Researcher: The target is a bacterial YgiT-type zinc finger domain-containing protein: MKCHICGGEVKVATSDMPFKLEANRIVIFKNLPVLQCGQCGEYLIEDPVMARVEEMLDRIDASAELEIVRYAA

The starting nanobody is: QVQLVESGGGLVQPGGSLRLSCAASGFKLILYTVAWFRQAPGKEREGVSWLIVNLGETTYVDSVKDRFTISRHNANNTVYLQMNMLKPEDTAIYYCAASKYLGFPRPPEGYDYWGQGTQVTVSS

Modelled complex:
């Protein structure tokens, strides 16, 4: 698969990715399935994973300042 | 349905300020890079400001640095561009765009969703 930005090879990977929400809240998703361009290093999150992350974010307690969750399909 | 809608454009005098809004529906901006592009008459569309929404990281072209501020309001699923000290050369149609790539894609081809644009005119 080719990177739409730089034309480099995109490879399957996982990432522990932080999401900085409003009010200085941080959610870290462990083992997030990503694609990463080997040339420019930019990440791509595929649509099914995006949808799942959105669902998980909707369930996060709004009062928590830091939460670490494991990605689960 | 995925949609981006810009608002907040208008006519201002040089030195004035405007705040543009980019509201998303059908998807959460926190999963994207959002960029503001602009296109002046007879010119190519150019990026001016970028935000990796989940990280809160930003960058700007030099010509707008220290005058423009890109920001987010995740509860409203909206990204803003605060434009201060506006100059006649800032006159353009401003577009917001979202990319599935979480970095700073520079060319318009790196963007998956686009708004229809909002006109900003800086004139006395």
């Amino acid at each position: 698969m080719k990177c739409h930005i730089c034309g480099g090879e995109v490879k399957v990977a996982t990432s522990d990715m932080p999401f900085k929400l409003e009010a200085n809240r941080i959610v870290i998703f462990k083992n997030l399935p990503v694609l990463q361009c080997g040339q420019c290093g930019e990440y791509l999150i595929e649509d099914p994973v995006m949808a799942r992350v959105e669902e998980m974010l909707d369930r996060i307690d709004a009062s928590a300042e830091l939460e670490i969750v494991r990605y689960a399909a | 349905q995925v949609q981006l809608v810009e608002s907040g454009g208008g006519l201002v005098q040089p030195g004035g300020s405007l705040r543009l809004s980019c509201a998303a529906s059908g998807f959460k901006l926190i999963l994207y890079t959002v960029a503001w592009f602009r296109q002046a008459p007879g010119k190519e569309r150019e990026g001016v400001s970028w935000l990796i929404v989940n990280l809160g990281e930003t960058t700007y072209v030099d010509s707008v640095k220290d005058r423009f501020t890109i920001s987010r309001h995740n509860a409203n699923n909206t990204v803003y561009l605060q434009m201060n000290m506006l100059k006649p050369e800032d006159t353009a149609i401003y577009y917001c765009a979202a990319s599935k790539y979480l970095g700073f894609p520079r060319p318009p081809e790196g963007y998956d969703y686009w708004g229809q644009g909002t006109q900003v005119t800086v004139s006395s």

Where do they meet?

Modeller: Numbering each chain sequentially, without an antibody scheme, CDR1 covers the target helix around Met50 and Glu54, CDR2 follows the strand around Phe19, and CDR3 spans Tyr43 to Asp47 and the His4–Ile5 loop. All structures and outcomes here are computed predictions, not measurements.

Researcher: The opening round mutates binder asparagine 54 to glutamine and leucine 55 to tryptophan. Asn54 hydrogen-bonds to the target backbone at Pro18 and Lys20; Leu55 touches Pro18. Does binding survive intact?

Modeller: Yes, and it is predicted to improve, making this the incumbent, the design later mutations build on. Gln54 keeps those bonds and reaches target Met17, while Trp55 covers Pro18 through Lys20, probably burying more of the strand.

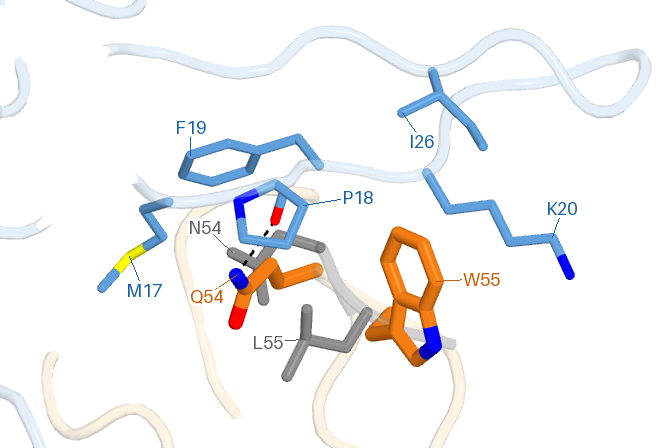
Asparagine 54 to glutamine and leucine 55 to tryptophan, old side chains gray and new orange, with target Met17 to Lys20 in blue. These views use one predicted model apiece and draw its polar contacts as dashes; only those that persist from model to model count as bonds in the text.

Researcher: What's the verdict on lysine 28 to arginine with isoleucine 30 to tyrosine? Lys28 engages target Glu54 and Asp58; Ile30 touches Leu21.

Modeller: Favorable: stronger predicted binding, so both carry forward. Arg28 forms salt bridges with both acids, and Tyr30 stays against Leu21. Arginine's broad charged group may suit this acidic helix, though neither mutation is isolated.

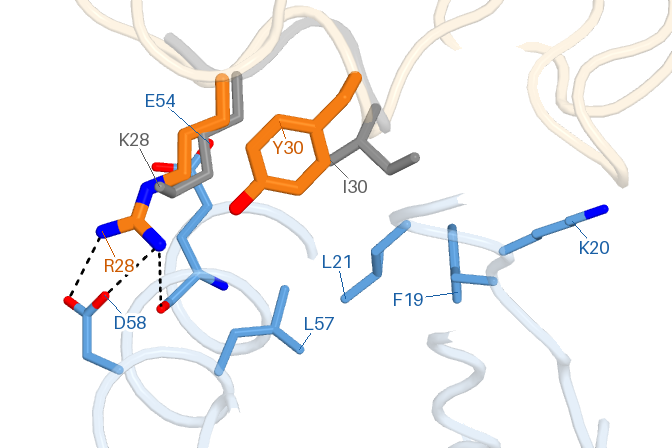
Lysine 28 to arginine and isoleucine 30 to tyrosine, near target Leu21, Glu54 and Asp58.

Researcher: Tryptophan 55 to tyrosine, over target Pro18 and Lys20, plus glycine 110 to arginine, at the fringe of His4: tighter, looser or the same?

Modeller: Far looser in prediction, with no reliable pose to explain why.

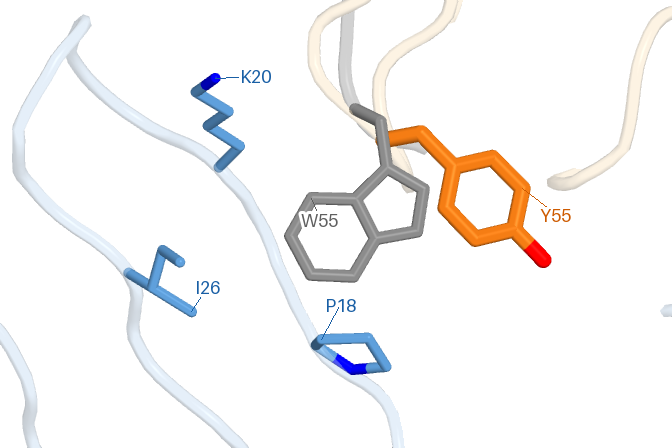
Tryptophan 55 to tyrosine, near target Pro18 and Lys20.

Researcher: Does binding survive leucine 31 to lysine with tyrosine 101 to phenylalanine? Leu31 nestles among target Phe19, Met50 and Leu57; Tyr101 hydrogen-bonds to His4's backbone.

Modeller: No, predicted binding collapses, and the binder's placement is uncertain. A charge in that hydrophobic patch is a plausible cause.

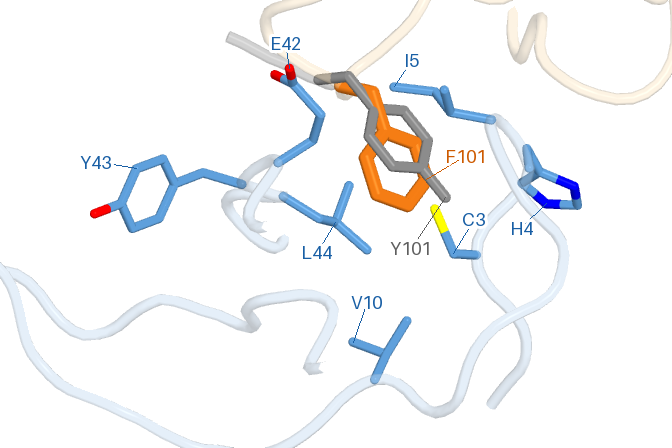
Tyrosine 101 to phenylalanine, near target His4, Ile5 and Leu44.

Researcher: What about glutamine 54 to valine with lysine 100 to phenylalanine? Gln54 bonds to target Pro18's backbone; Lys100 pairs with Glu46 and Asp47.

Modeller: Unfavorable: much weaker computed binding, without a dependable structure. Losing the charge beside those acids may contribute.

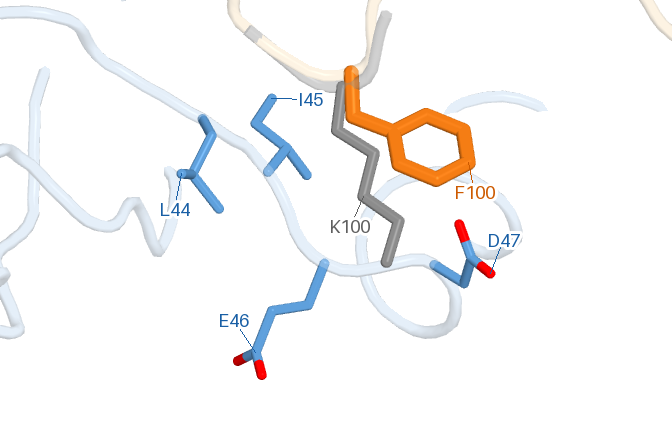
Lysine 100 to phenylalanine, near target Glu46 and Asp47.

Researcher: Leucine 102 to isoleucine and tyrosine 113 to leucine: tighter or looser? Leu102 lies against target Met17, Phe19 and Ile45; Tyr113 hydrogen-bonds to Asp47.

Modeller: Much looser, as modelled, and no convincing pose emerges. Altered branching or the missing hydroxyl could be responsible.

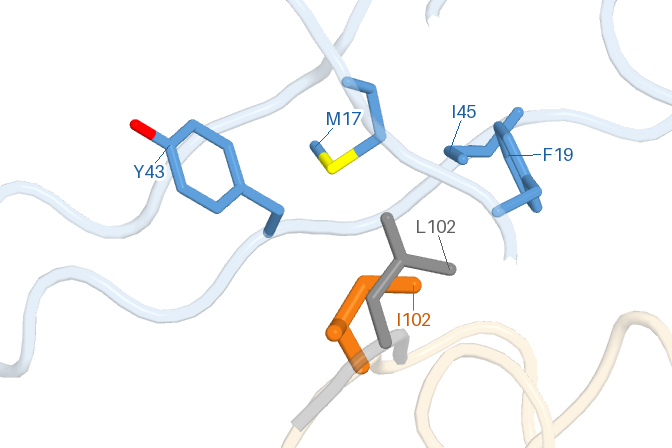
Leucine 102 to isoleucine, near target Met17, Phe19 and Ile45.

Researcher: Does binding withstand phenylalanine 27 to asparagine and tyrosine 30 to threonine? Phe27 grazes target Glu54; Tyr30 rests on Leu21.

Modeller: No, it is predicted to weaken sharply. Both replacements touch those partners, but binder Arg28 and Asn74 lose hydrogen bonds to the target backbone. The rings may help shape CDR1.

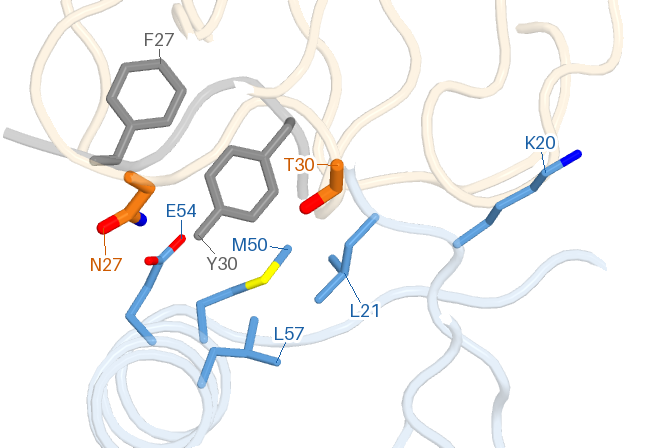
Phenylalanine 27 to asparagine and tyrosine 30 to threonine, near target Leu21 and Glu54.

Researcher: Your verdict on tryptophan 55 to aspartate with phenylalanine 104 to glutamine? Trp55 covers target Pro18 and Lys20; Phe104 skims Glu42.

Modeller: Indifferent: no real predicted change, so the incumbent stays. Asp55 makes no lasting contact, and Gln104 still skims Glu42. The contacts don't explain why losing the tryptophan's packing is tolerated.

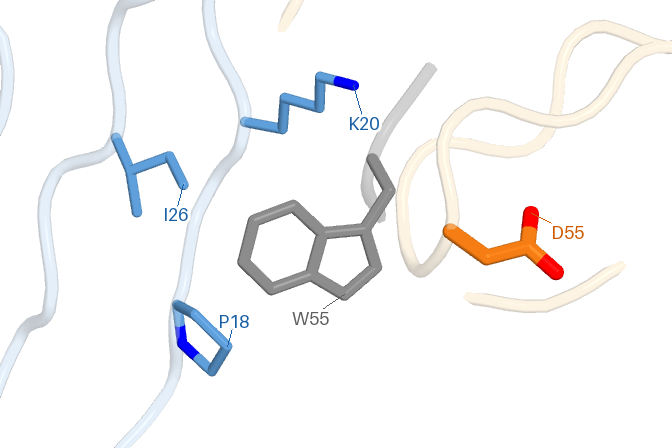
Tryptophan 55 to aspartate, near target Pro18 and Lys20.

Researcher: Glycine 110 to phenylalanine, where glycine scarcely meets target His4: tighter or looser?

Modeller: Looser, by prediction. The ring gains contact with target His4 and Ile5, but the loop may need glycine's flexibility or small size.

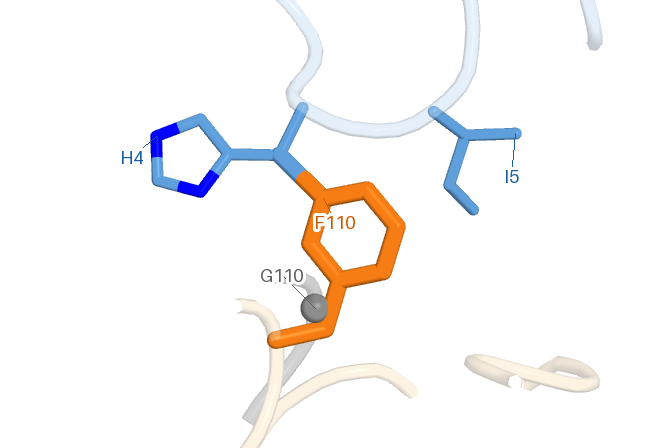
Glycine 110 to phenylalanine, near target His4 and Ile5.

Researcher: Does binding survive lysine 100 to tyrosine? Lys100 touches target Leu44 and pairs with Glu46 and Asp47.

Modeller: No, modelled binding falls steeply, leaving no trustworthy pose. Presumably a neutral ring cannot replace those salt bridges.

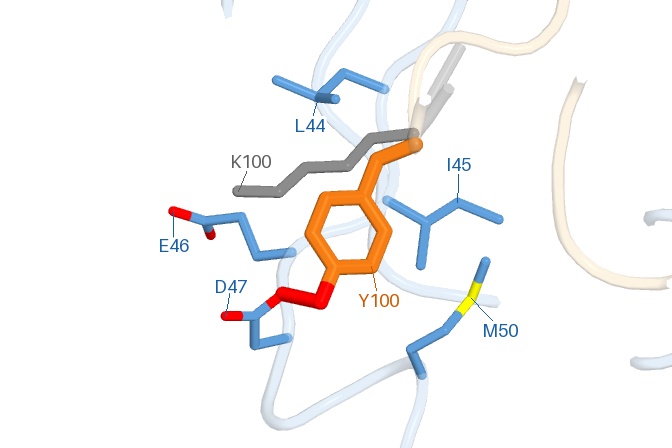
Lysine 100 to tyrosine, near target Leu44, Glu46 and Asp47.

Researcher: And lysine 100 to arginine, beside the same acids, with tyrosine 101 to arginine? Tyr101 contacts target His4, Ile5, Glu42 and Leu44.

Modeller: Unfavorable: far weaker predicted binding. Arg100 keeps a backbone bond to target Ile45 but forms no salt bridges, and Arg101 loses His4 and Glu42. Positive charge alone seems insufficient.

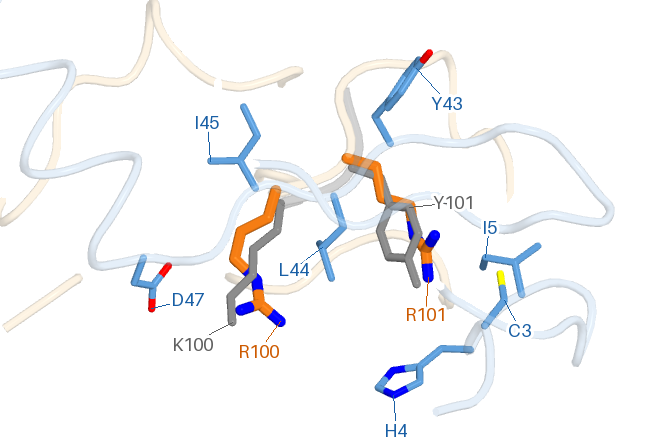
Lysine 100 and tyrosine 101 to arginine, near target His4, Leu44 and Asp47.

Researcher: Leucine 31 to isoleucine, amid target Phe19, Met50, Glu54 and Leu57: tighter or looser?

Modeller: Looser, as computed. Ile31 misses Leu57, and binder Arg28 loses hydrogen bonds to target Glu54. Branching nearer the backbone may shift CDR1.

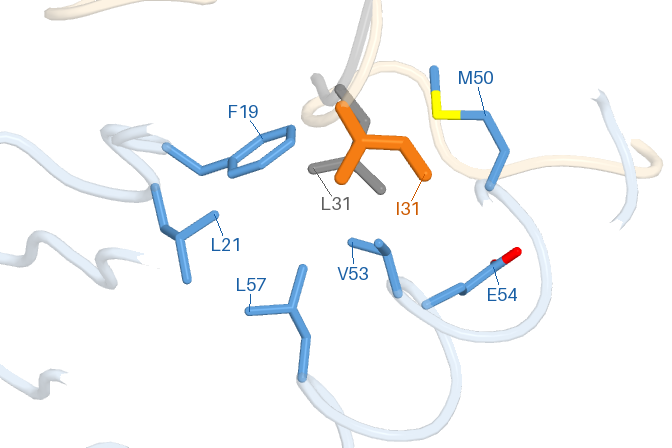
Leucine 31 to isoleucine, near target Phe19, Met50 and Leu57.

Researcher: Does binding survive valine 53 to alanine? Binder Val53 only brushes target Phe19 and Lys20.

Modeller: Yes, and predicted binding improves greatly, giving a new incumbent. Ala53 has no persistent target contact, but neighboring Gln54 regains packing against target Phe19. The smaller side chain may let CDR2 settle better.

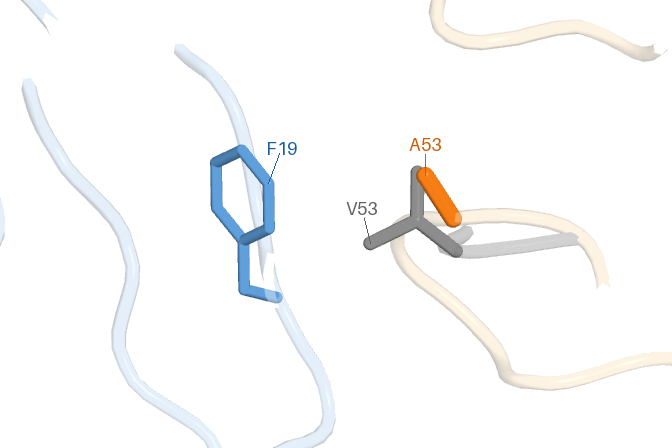
Valine 53 to alanine, near target Phe19.

Researcher: What's the verdict on tyrosine 30 to proline with tyrosine 101 to phenylalanine? Tyr30 touches target Leu21; Tyr101 lies between the His4 loop and Leu44.

Modeller: Unfavorable: weaker modelled binding. Both keep their packing, but Phe101 cannot hydrogen-bond to His4's backbone. That loss, or proline's rigidity, may be the cost.

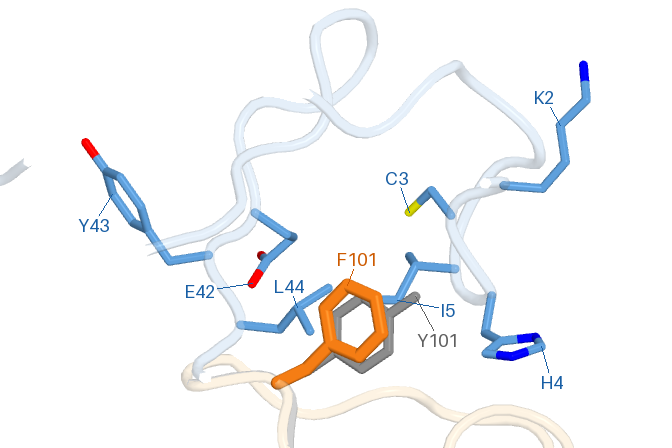
Tyrosine 101 to phenylalanine, near target Cys3, His4 and Leu44.

Researcher: Tyrosine 101 to arginine, in that same niche, plus glycine 110 to serine, at the edge of target His4: tighter or looser?

Modeller: Far looser in prediction. Arg101 loses target Cys3, Ile5 and the His4 hydrogen bond, while Ser110 hardly reaches Ile5. The niche probably prefers an aromatic ring, though serine may also hurt.

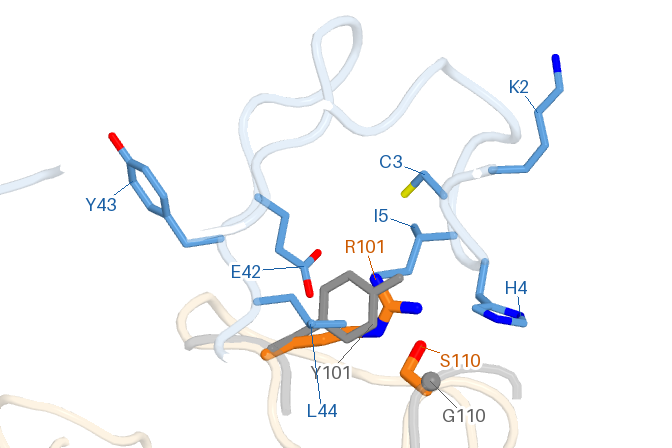
Tyrosine 101 to arginine and glycine 110 to serine, near target His4 and Ile5.

Researcher: Does binding withstand tyrosine 32 to glycine and tryptophan 55 to arginine? Tyr32 touches target Met50; Trp55 covers Pro18, Lys20 and Ile26.

Modeller: No, it is expected to weaken greatly. Gly32 loses Met50, and Arg55 merely grazes Lys20. Stripping packing from both loops is the likely reason.

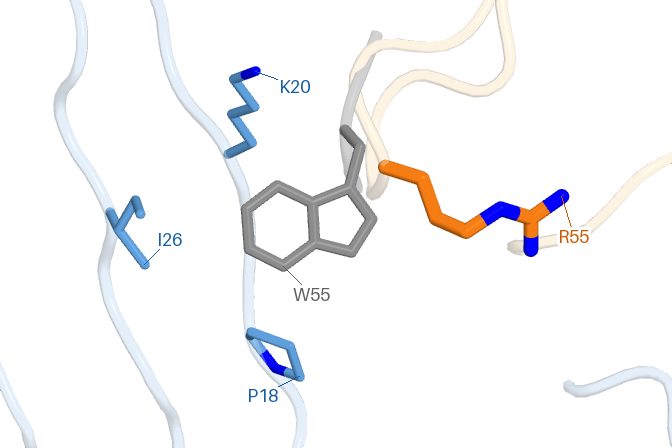
Tryptophan 55 to arginine, near target Pro18, Lys20 and Ile26.

Researcher: Your verdict on phenylalanine 27 to threonine, where the ring just brushes target Glu54?

Modeller: Unfavorable: weaker predicted binding. Thr27 hydrogen-bonds to Glu54, but binder Arg28 loses its salt bridge there, suggesting that Phe27 supports the loop.

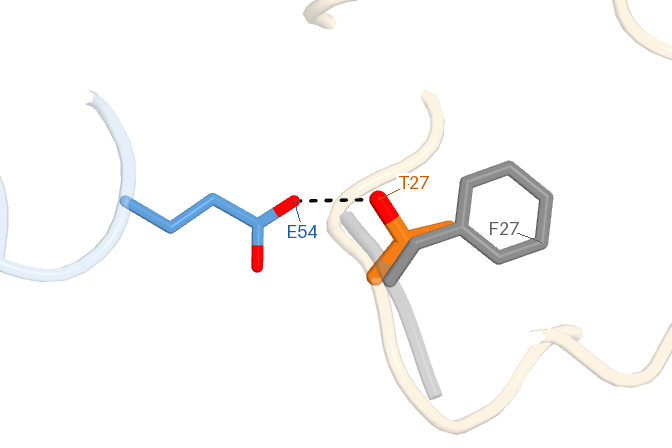
Phenylalanine 27 to threonine, near target Glu54.

Researcher: Glycine 110 to leucine, again at the margin of target His4: tighter or looser?

Modeller: Much looser, as modelled. Leu110 meets target His4 and Ile5, while binder Pro105 loses Ile5, perhaps through crowding.

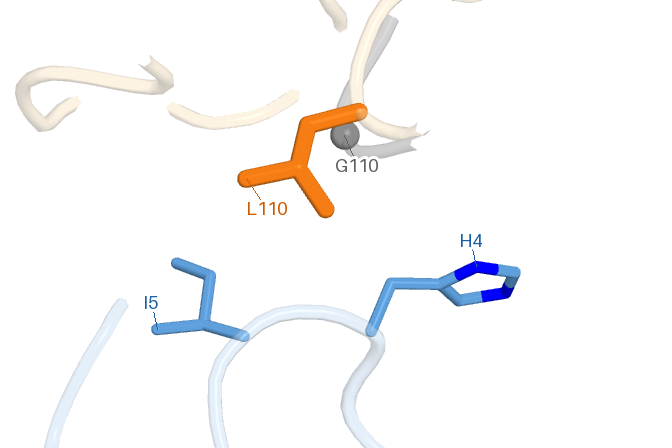
Glycine 110 to leucine, near target His4 and Ile5.

Researcher: Does binding survive leucine 102 to phenylalanine? Leu102 sits among target Met17, Phe19, Tyr43 and Ile45.

Modeller: No, predicted binding weakens. Phe102 adds target Pro18, but binder Gln54 loses its hydrogen bonds and packing along that strand. The larger ring probably displaces CDR2.

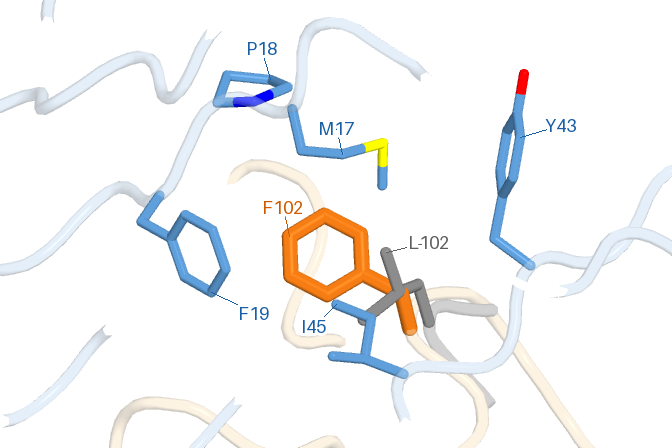
Leucine 102 to phenylalanine, near target Met17, Pro18 and Phe19.

Researcher: Which design comes out best?

Modeller: The one carrying Arg28, Tyr30, Ala53, Gln54 and Trp55, with a confidently modelled interface and far better predicted binding than the start: QVQLVESGGGLVQPGGSLRLSCAASGFRLYLYTVAWFRQAPGKEREGVSWLIAQWGETTYVDSVKDRFTISRHNANNTVYLQMNMLKPEDTAIYYCAASKYLGFPRPPEGYDYWGQGTQVTVSS

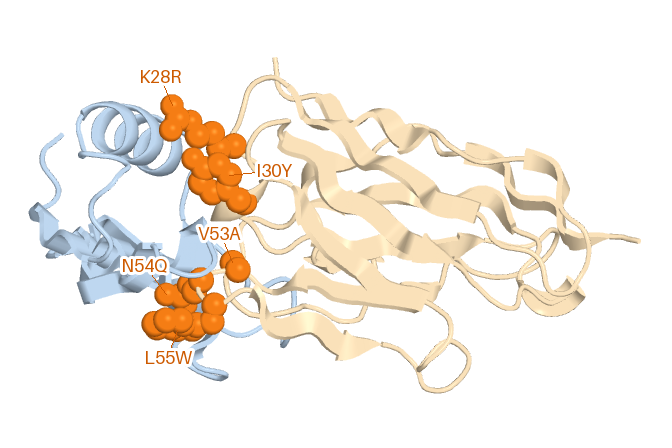
The final complex, target pale blue and binder pale orange, with side chains that differ from the start as orange spheres.

Researcher: What does this target want from a binder?

Modeller: The predictions favor Arg28 facing target Glu54 and Asp58, and Lys100 beside target Glu46. They favor leucines at binder positions 31 and 102 for the hydrophobic surface around target Phe19, and Tyr101, with both ring and hydroxyl, at the target's His4 loop. In CDR2, they favor a small Ala53 beside Gln54, which bonds to the target backbone; the case for Trp55 is less clear.

They disfavor aromatics at binder position 100, bulk at 110 and small polar replacements for Phe27. Extra contacts are best avoided where they cost neighboring residues their existing ones.